Researcher: The target is bacterial 1-deoxy-D-xylulose-5-phosphate synthase.

Target sequence: MTKSRIMYIEFKVDGLVGPARIGRVTFSKSGKTIYYRGKQFQSLKGSGFKANFYDVESGEEYWISGCRKDGDDTLYPGVPSVVEIDADVQEEYWTEIRGLPERAGEVQIGSRGKHTAGGREPE

Starting binder: NELYEELEELDKERRPVSSAIYTTYKIIEDGKKNGSLTEEQIEELSSILEALEKIAMYYNKKMQDVLEKIEVIEAQ

This is the structural model for those sequences.
């Protein structure tokens, strides 16, 4: 049985923030390899400050993490980013991870600034 | 589970460092673009950024170590 998880996947092209998706990943039997959209990722073993995984084939770096309940998944808290949500995880992500079933049809997360509009800070 | 709690605490500690990295990077980037920083100022800010990046790598390594422990347990 293949283990799968809904995760946040950010491609580190240039600068500190890159294009990101929320999608279903699978893992190798050892758990050392993550599979997503035909790519294989392995850990940088802490050698990167803005990335934790790399694409085995290309060497391109990624930030891959679990999804937060508050939806602020970027490595840099409060930094605006548009995050696409893969169609096959949209209902589960909104309902089970975010606890917002009324949003289950939404295909992306709009960026949120550090400003606390609609929410209380500090947490 | 204490390993997940440790991971959450490490992430909580890391996030202010990540925010400082972003702020410092943007100050340098904007200052280079608009010419508002001297060469000496850029060098000083770049040194600070490098130090913050090393702290971030410390947290990334510790978080990876915790994740490996979790993976060992969940594979049983």
């Amino acid at each position: 049985m293949t283990k799968s998880r809904i995760m946040y996947i950010e491609f580190k092209v240039d600068g500190l923030v890159g294009p990101a998706r929320i999608g279903r990943v699978t893992f190798s039997k050892s758990g050392k390899t993550i599979y997503y959209r035909g790519k294989q990722f392995q850990s940088l073993k802490g050698s990167g400050f803005k990335a934790n995984f790399y694409d085995v084939e290309s060497g391109e770096e990624y930030w891959i993490s679990g999804c937060r309940k508050d939806g602020d998944d970027t490595l840099y808290p409060g930094v605006p980013s548009v995050v696409e949500i893969d169609a096959d995880v949209q209902e589960e992500y909104w309902t089970e991870i975010r606890g917002l079933p009324e949003r289950a049809g939404e295909v992306q997360i709009g960026s949120r600034g550090k400003h606390t509009a609609g929410g209380r800070e500090p947490e | 589970n204490e390993l997940y709690e440790e991971l959450e605490e490490l992430d909580k500690e890391r996030r202010p460092v990540s925010s400082a990295i972003y702020t410092t990077y943007k100050i340098i980037e904007d200052g280079k673009k608009n010419g508002s920083l001297t060469e000496e100022q850029i060098e000083e800010l770049s040194s600070i950024l490098e130090a913050l990046e090393k702290i971030a790598m410390y947290y990334n390594k510790k978080m990876q170590d915790v994740l490996e422990k979790i993976e060992v347990i969940e594979a049983q």

Modeller: All structures and outcomes here come from computation, not from experiment.

Researcher: What does R15Y/S18M, in the binder's first helix, do?

Modeller: Predicted binding is far weaker than for the starting design. There, binder Arg15 forms a salt bridge with target Asp72 and lies against Pro77 and the like-charged Arg68, while binder Ser18 meets target Tyr76. The new design cannot be placed reliably, so its contacts offer no explanation.

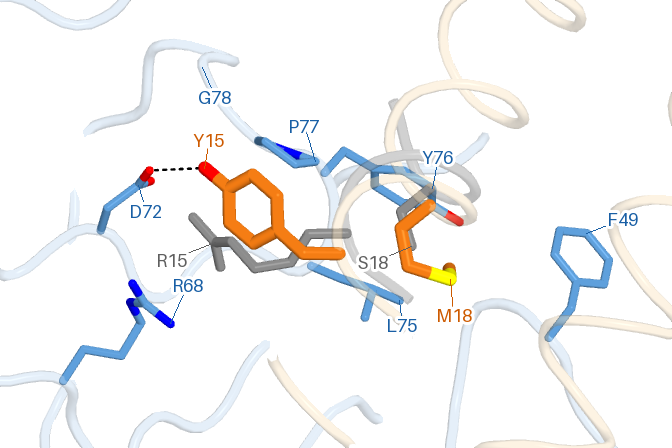
R15Y/S18M near target Arg68, Asp72, Tyr76 and Pro77, with old side chains in gray, new ones in orange and target residues in blue. Here and below, any dashes link polar atoms that lie close in one sampled model; the text goes by what most predictions agree on, which may be fewer bonds.

Researcher: What about Y25F/E53W, with a change in each helix?

Modeller: The pair is predicted to be neutral, so the start remains the incumbent. Binder position 25 still touches target Leu16, and binder position 53 still touches target Phe49. Keeping the same partners suggests that neither the tyrosine hydroxyl nor the glutamate charge is essential, though opposing effects could cancel.

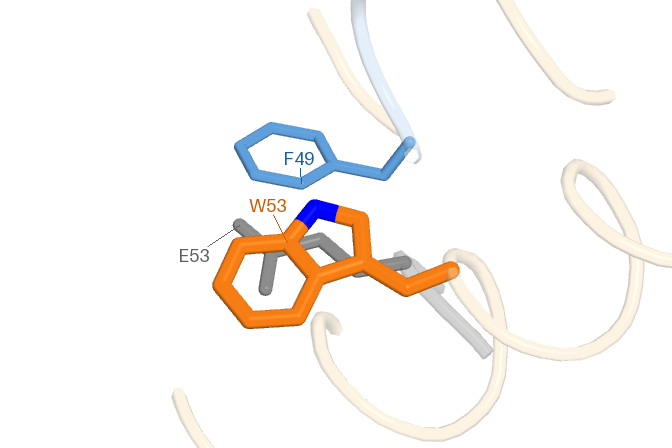
E53W beside target Phe49.

Researcher: How does R15W/E74Q fare?

Modeller: It is predicted to bind worse. Binder Trp15 spreads over target Leu75, Tyr76, Pro77, Gly119 and Arg120, but the Asp72 salt bridge is gone. Near the end of the second helix, Glu74's bridge to target Lys3 gives way to a hydrogen bond from Gln74 to target Arg5. The added surface may not repay the lost charge pairs.

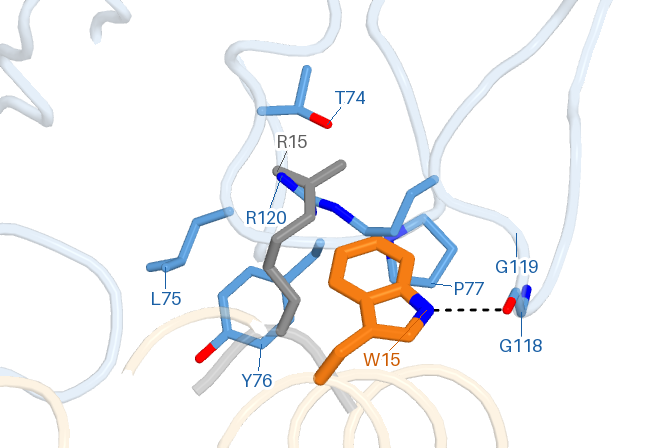
R15W with target Leu75, Tyr76, Pro77, Gly119 and Arg120.

Researcher: And A56Q, in the second helix?

Modeller: This change is predicted to be beneficial, and the design becomes the incumbent. Binder Ala56 only grazes target Phe49. Glutamine reaches further, hydrogen bonding to the target's Phe49 backbone and Tyr76 and resting against Leu75. Its length and amide tip probably explain the gain, even though binder Asn60 loses its hydrogen bond to the target's Gly48 backbone.

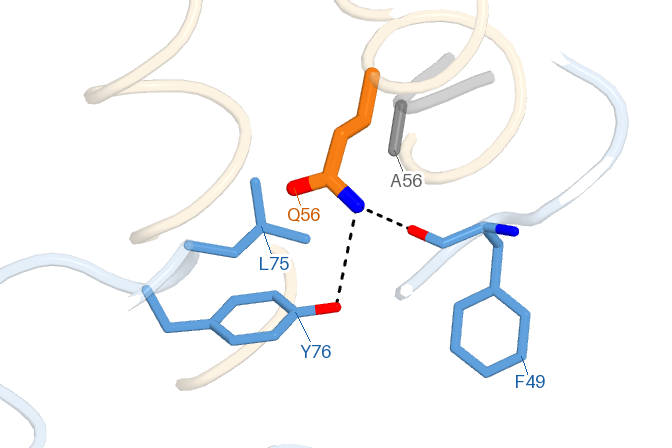
A56Q among target Phe49, Leu75 and Tyr76.

Researcher: With Gln56 in place, what comes of R14V/E68W?

Modeller: The design is predicted to bind far worse. In the incumbent, binder Arg14 hydrogen bonds to the backbone of target Leu75, and binder Glu68 pairs with target Lys32. Valine's side chain cannot make that bond and tryptophan has no charge, but without a trustworthy model of the complex, the cause stays uncertain.

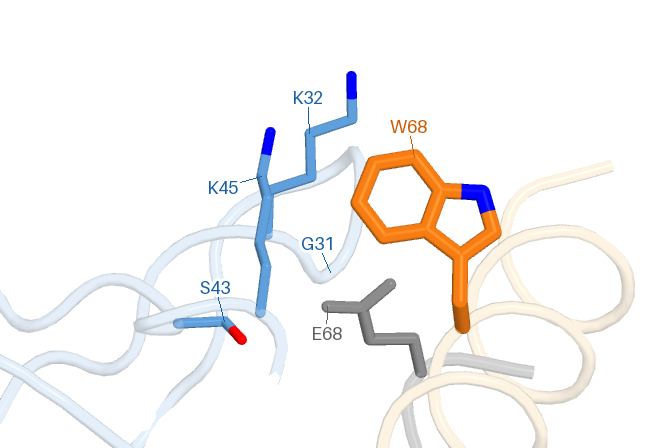
E68W near target Gly31, Lys32, Ser43 and Lys45.

Researcher: What does E74Q do by itself?

Modeller: Predicted binding is much weaker, and no dependable arrangement emerges. Binder Glu74 forms a salt bridge with target Lys3. Glutamine is nearly the same size but neutral, which points to the charge as important. The contacts don't explain why the earlier design combining it with R15W suffers less.

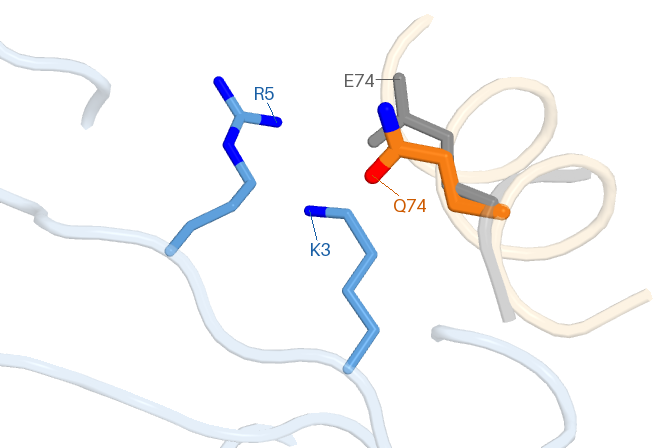
E74Q laid onto the incumbent's pose, beside target Lys3 and Arg5.

Researcher: And if the changes are M57F/E74R?

Modeller: They are predicted to be strongly deleterious, again with no reliable placement. The incumbent's flexible Met57 lies along target loop residues Ser47, Gly48 and Phe49, where a rigid ring may fit poorly. Binder Arg74 would also bring positive charge toward target Lys3. Either change could be responsible.

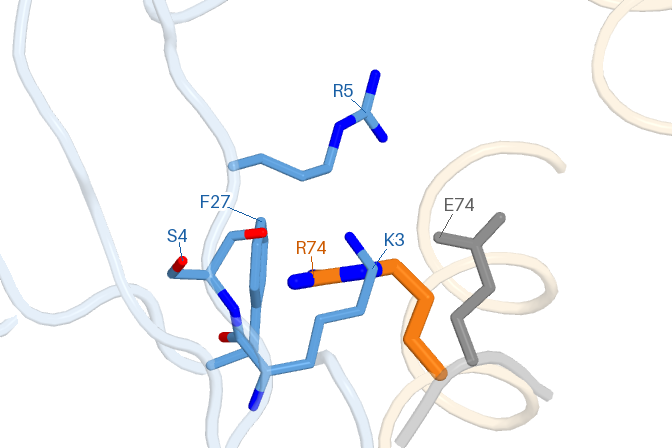
E74R overlaid on the incumbent's pose, with target Lys3, Ser4, Arg5 and Phe27.

Researcher: How does Y22M/E53A compare with the incumbent?

Modeller: It is predicted to bind much worse. Tyr22, in the binder's first helix, sits against target Leu16, Tyr76 and Val79; methionine keeps the first two but trades Val79 for Pro77. Binder Ala53 still meets target Phe49. Losing the broad ring from a hydrophobic patch is a plausible cause, though the shorter side chain at 53 may contribute.

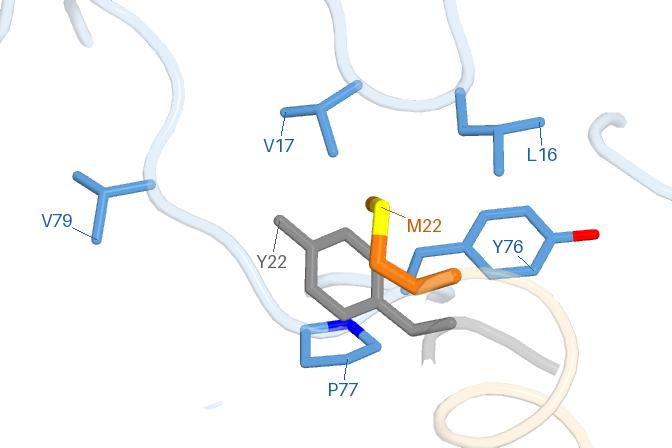
Y22M among target Leu16, Tyr76, Pro77 and Val79.

Researcher: What happens with R15A/L67H?

Modeller: Predicted binding is weaker. Binder Ala15 only brushes target Pro77, giving up arginine's contacts with target Asp72 and Arg68. In the second helix, Leu67 scarcely reaches target Arg5, and histidine finds no lasting partner. The visible loss is mostly at position 15, although the design doesn't separate the changes.

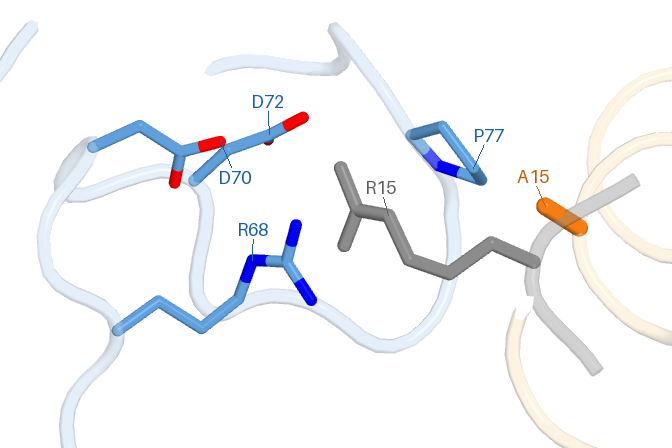
R15A near target Arg68, Asp72 and Pro77.

Researcher: What about L67F/A75N, both toward the end of the second helix?

Modeller: This design is predicted to bind better and takes over as the incumbent. Binder Phe67 lies against Arg5, Met7 and Phe27 on the target's strands, a surface that leucine hardly reaches. Binder Asn75 replaces alanine's glancing contacts with a hydrogen bond to the backbone of target Lys3. Both the larger ring and the new amide could contribute.

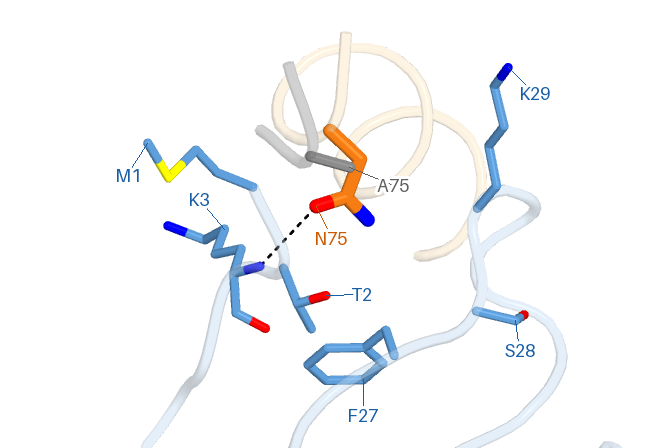
A75N beside target Met1, Thr2, Lys3 and Lys29.

Researcher: On that background, what does R14Q/E71I do?

Modeller: Predicted binding is stronger, so both changes join the incumbent. Binder Gln14 loses arginine's hydrogen bond to the target's Leu75 backbone, but binder Ser18 now bonds to that backbone and Ser19 meets target Pro77. Binder Ile71 gives up glutamate's salt bridge to target Arg5 while staying against Phe27 and Gly31, which may suit a nonpolar side chain. Binder Glu74 switches from target Lys3 to Arg5, and binder Gln56 loses its Phe49 hydrogen bond and Leu75 contact. With so much rearranged, neither change can take sole credit.

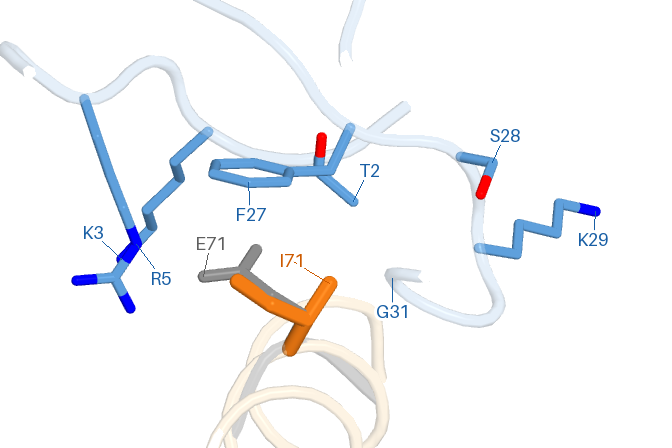
E71I with target Lys3, Arg5, Phe27 and Gly31.

Researcher: How does E74H turn out?

Modeller: It is predicted to be deleterious. Binder Glu74's salt bridge with target Arg5 disappears, and the binder sits differently, with His74 against target Pro77. As with glutamine and arginine, the result fits the idea that a negative charge helps hold this end of the helix in place.

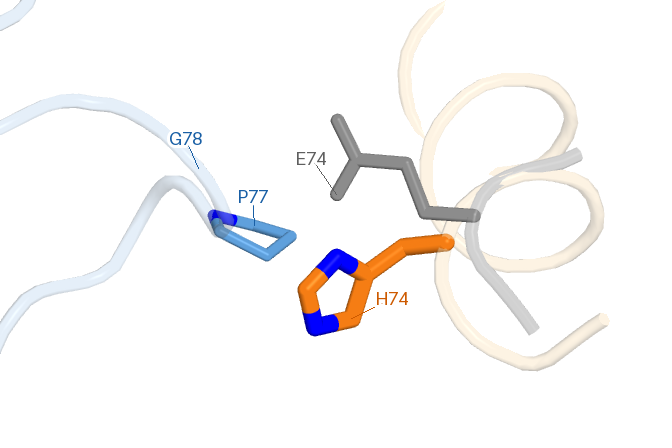
E74H near target Pro77 and Gly78, with the old binder laid onto the new pose.

Researcher: What does S18M do on its own?

Modeller: Predicted binding is far weaker. Binder Met18 still touches target Leu75 and Tyr76, but cannot make serine's hydrogen bond to the Leu75 backbone. Binder Ser19 and Met57 also lose touch with target Pro77 and Gly48, respectively, though binder Gln56 gains a hydrogen bond to Tyr76. This spot seems to suit a small polar side chain.

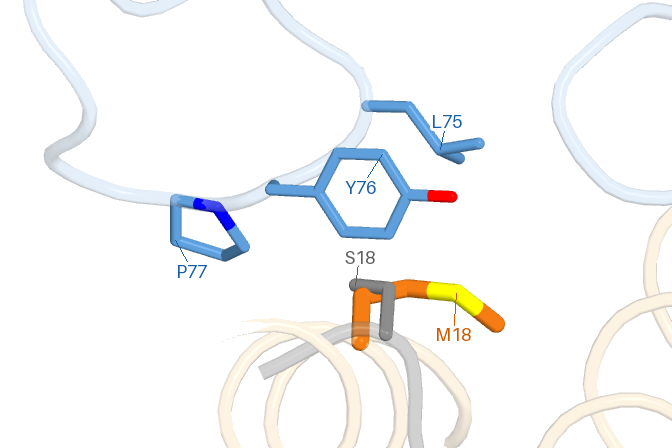
S18M against target Leu75, Tyr76 and Pro77.

Researcher: And Y22Q?

Modeller: That design is predicted to bind far worse. Binder Gln22 keeps target Leu16 and hydrogen bonds to the Pro77 backbone, but loses tyrosine's contacts with target Tyr76 and Val79. Together with the methionine design, this suggests that the patch favors an aromatic ring, for which a new hydrogen bond is a poor substitute.

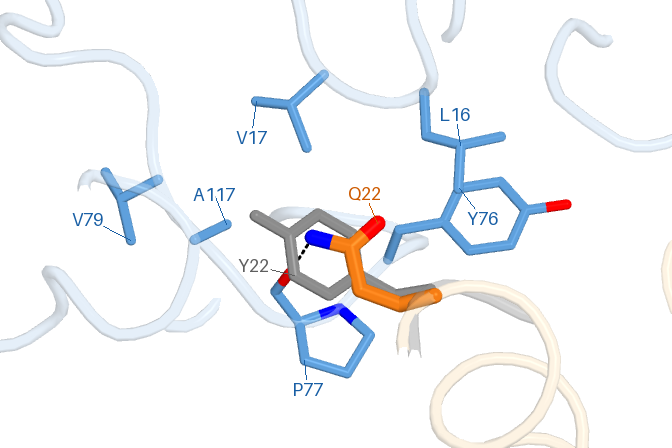
Y22Q among target Leu16, Tyr76, Pro77 and Val79.

Researcher: What is the effect of R15L/V72Q?

Modeller: The pair is predicted to be deleterious. Binder Leu15 loses the bridge to target Asp72 and only skims Arg120, while nearby binder Tyr22 shifts off target Tyr76. In the second helix, Gln72 keeps valine's contact with target Ser30 and adds a hydrogen bond to its backbone. That addition apparently fails to offset the losses along the first helix.

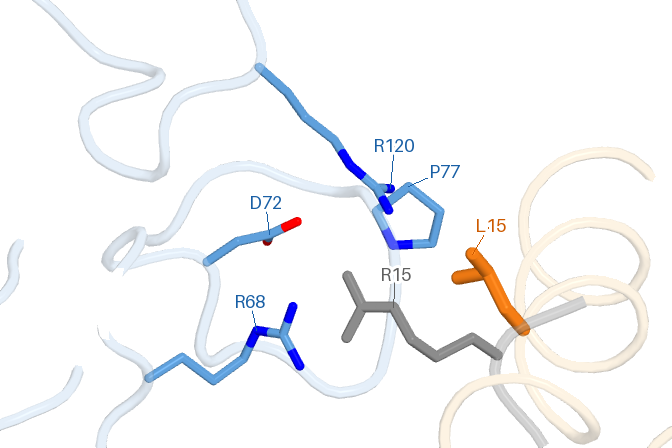
R15L near target Arg68, Asp72, Pro77 and Arg120.

Researcher: What about the neighboring changes Q56N/M57E?

Modeller: Predicted binding is much weaker. Binder Asn56 stays against target Phe49 and gains a hydrogen bond to its backbone. Binder Glu57 keeps target Gly48 and Phe49 but loses methionine's contact with Ser47. These modest shifts hardly explain the drop; partly burying a charge without a partner might, but that change is not isolated.

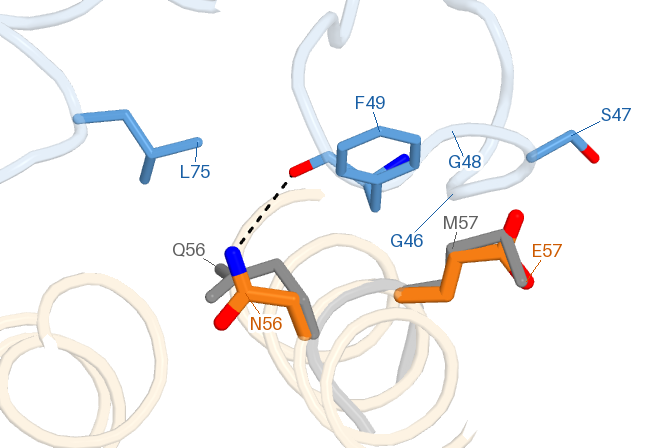
Q56N/M57E beside target Ser47, Gly48, Phe49 and Leu75.

Researcher: How does Q64M fare?

Modeller: It is predicted to bind about as well, and the incumbent stays. Met64, in the binder's second helix, keeps glutamine's contact with target Phe53 and adds Asn52, while binder Glu68 slips away from target Gly31. The site appears to accept either a polar or a nonpolar chain of this length.

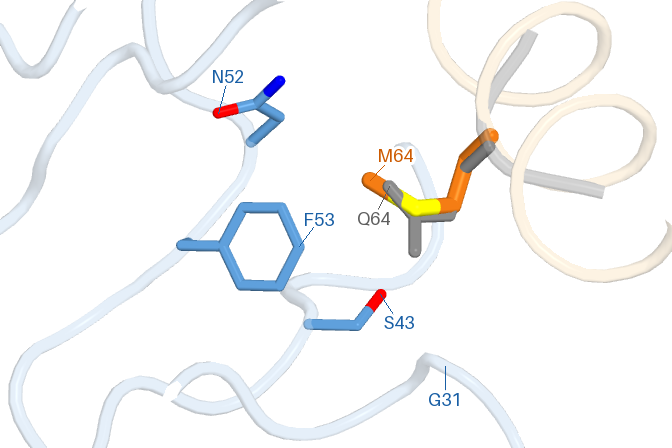
Q64M with target Asn52 and Phe53.

Researcher: Which design is best overall?

Modeller: The one carrying R14Q/A56Q/L67F/E71I/A75N, which is predicted to bind far better than the start, with a confidently modelled interface.

Its sequence is: NELYEELEELDKEQRPVSSAIYTTYKIIEDGKKNGSLTEEQIEELSSILEALEKIQMYYNKKMQDVFEKIIVIENQ

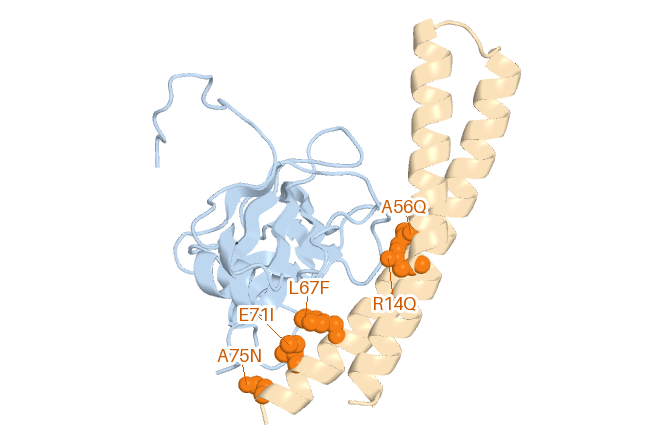
The whole final complex, with the target in pale blue, the binder in pale orange and side chains that differ from the start as orange spheres.

Researcher: So what does this target want from a binder?

Modeller: On the first helix, the predictions favor a small hydrogen bonding residue at 18, against target Leu75 and Tyr76, and an aromatic ring at 22, against target Leu16, Tyr76 and Val79. They also favor Arg15 opposite target Asp72, although its replacements all come with another change.

On the second helix, they favor Gln56 and Met57 along the target's Phe49 loop, whose backbone binder Asn60 also holds, and an acidic residue at 74 near target Lys3 and Arg5. Paired changes support hydrophobic Phe67 and Ile71 against target Phe27, along with Asn75 and Gln14. Binder positions 25, 53 and 64 show some tolerance.

The predictions argue against bulk at 18, losing the ring at 22 and removing the charge at 15 or 74, and less certainly against a ring or an acid at 57. An extra contact or hydrogen bond does not by itself bring stronger predicted binding when it comes with one of those losses.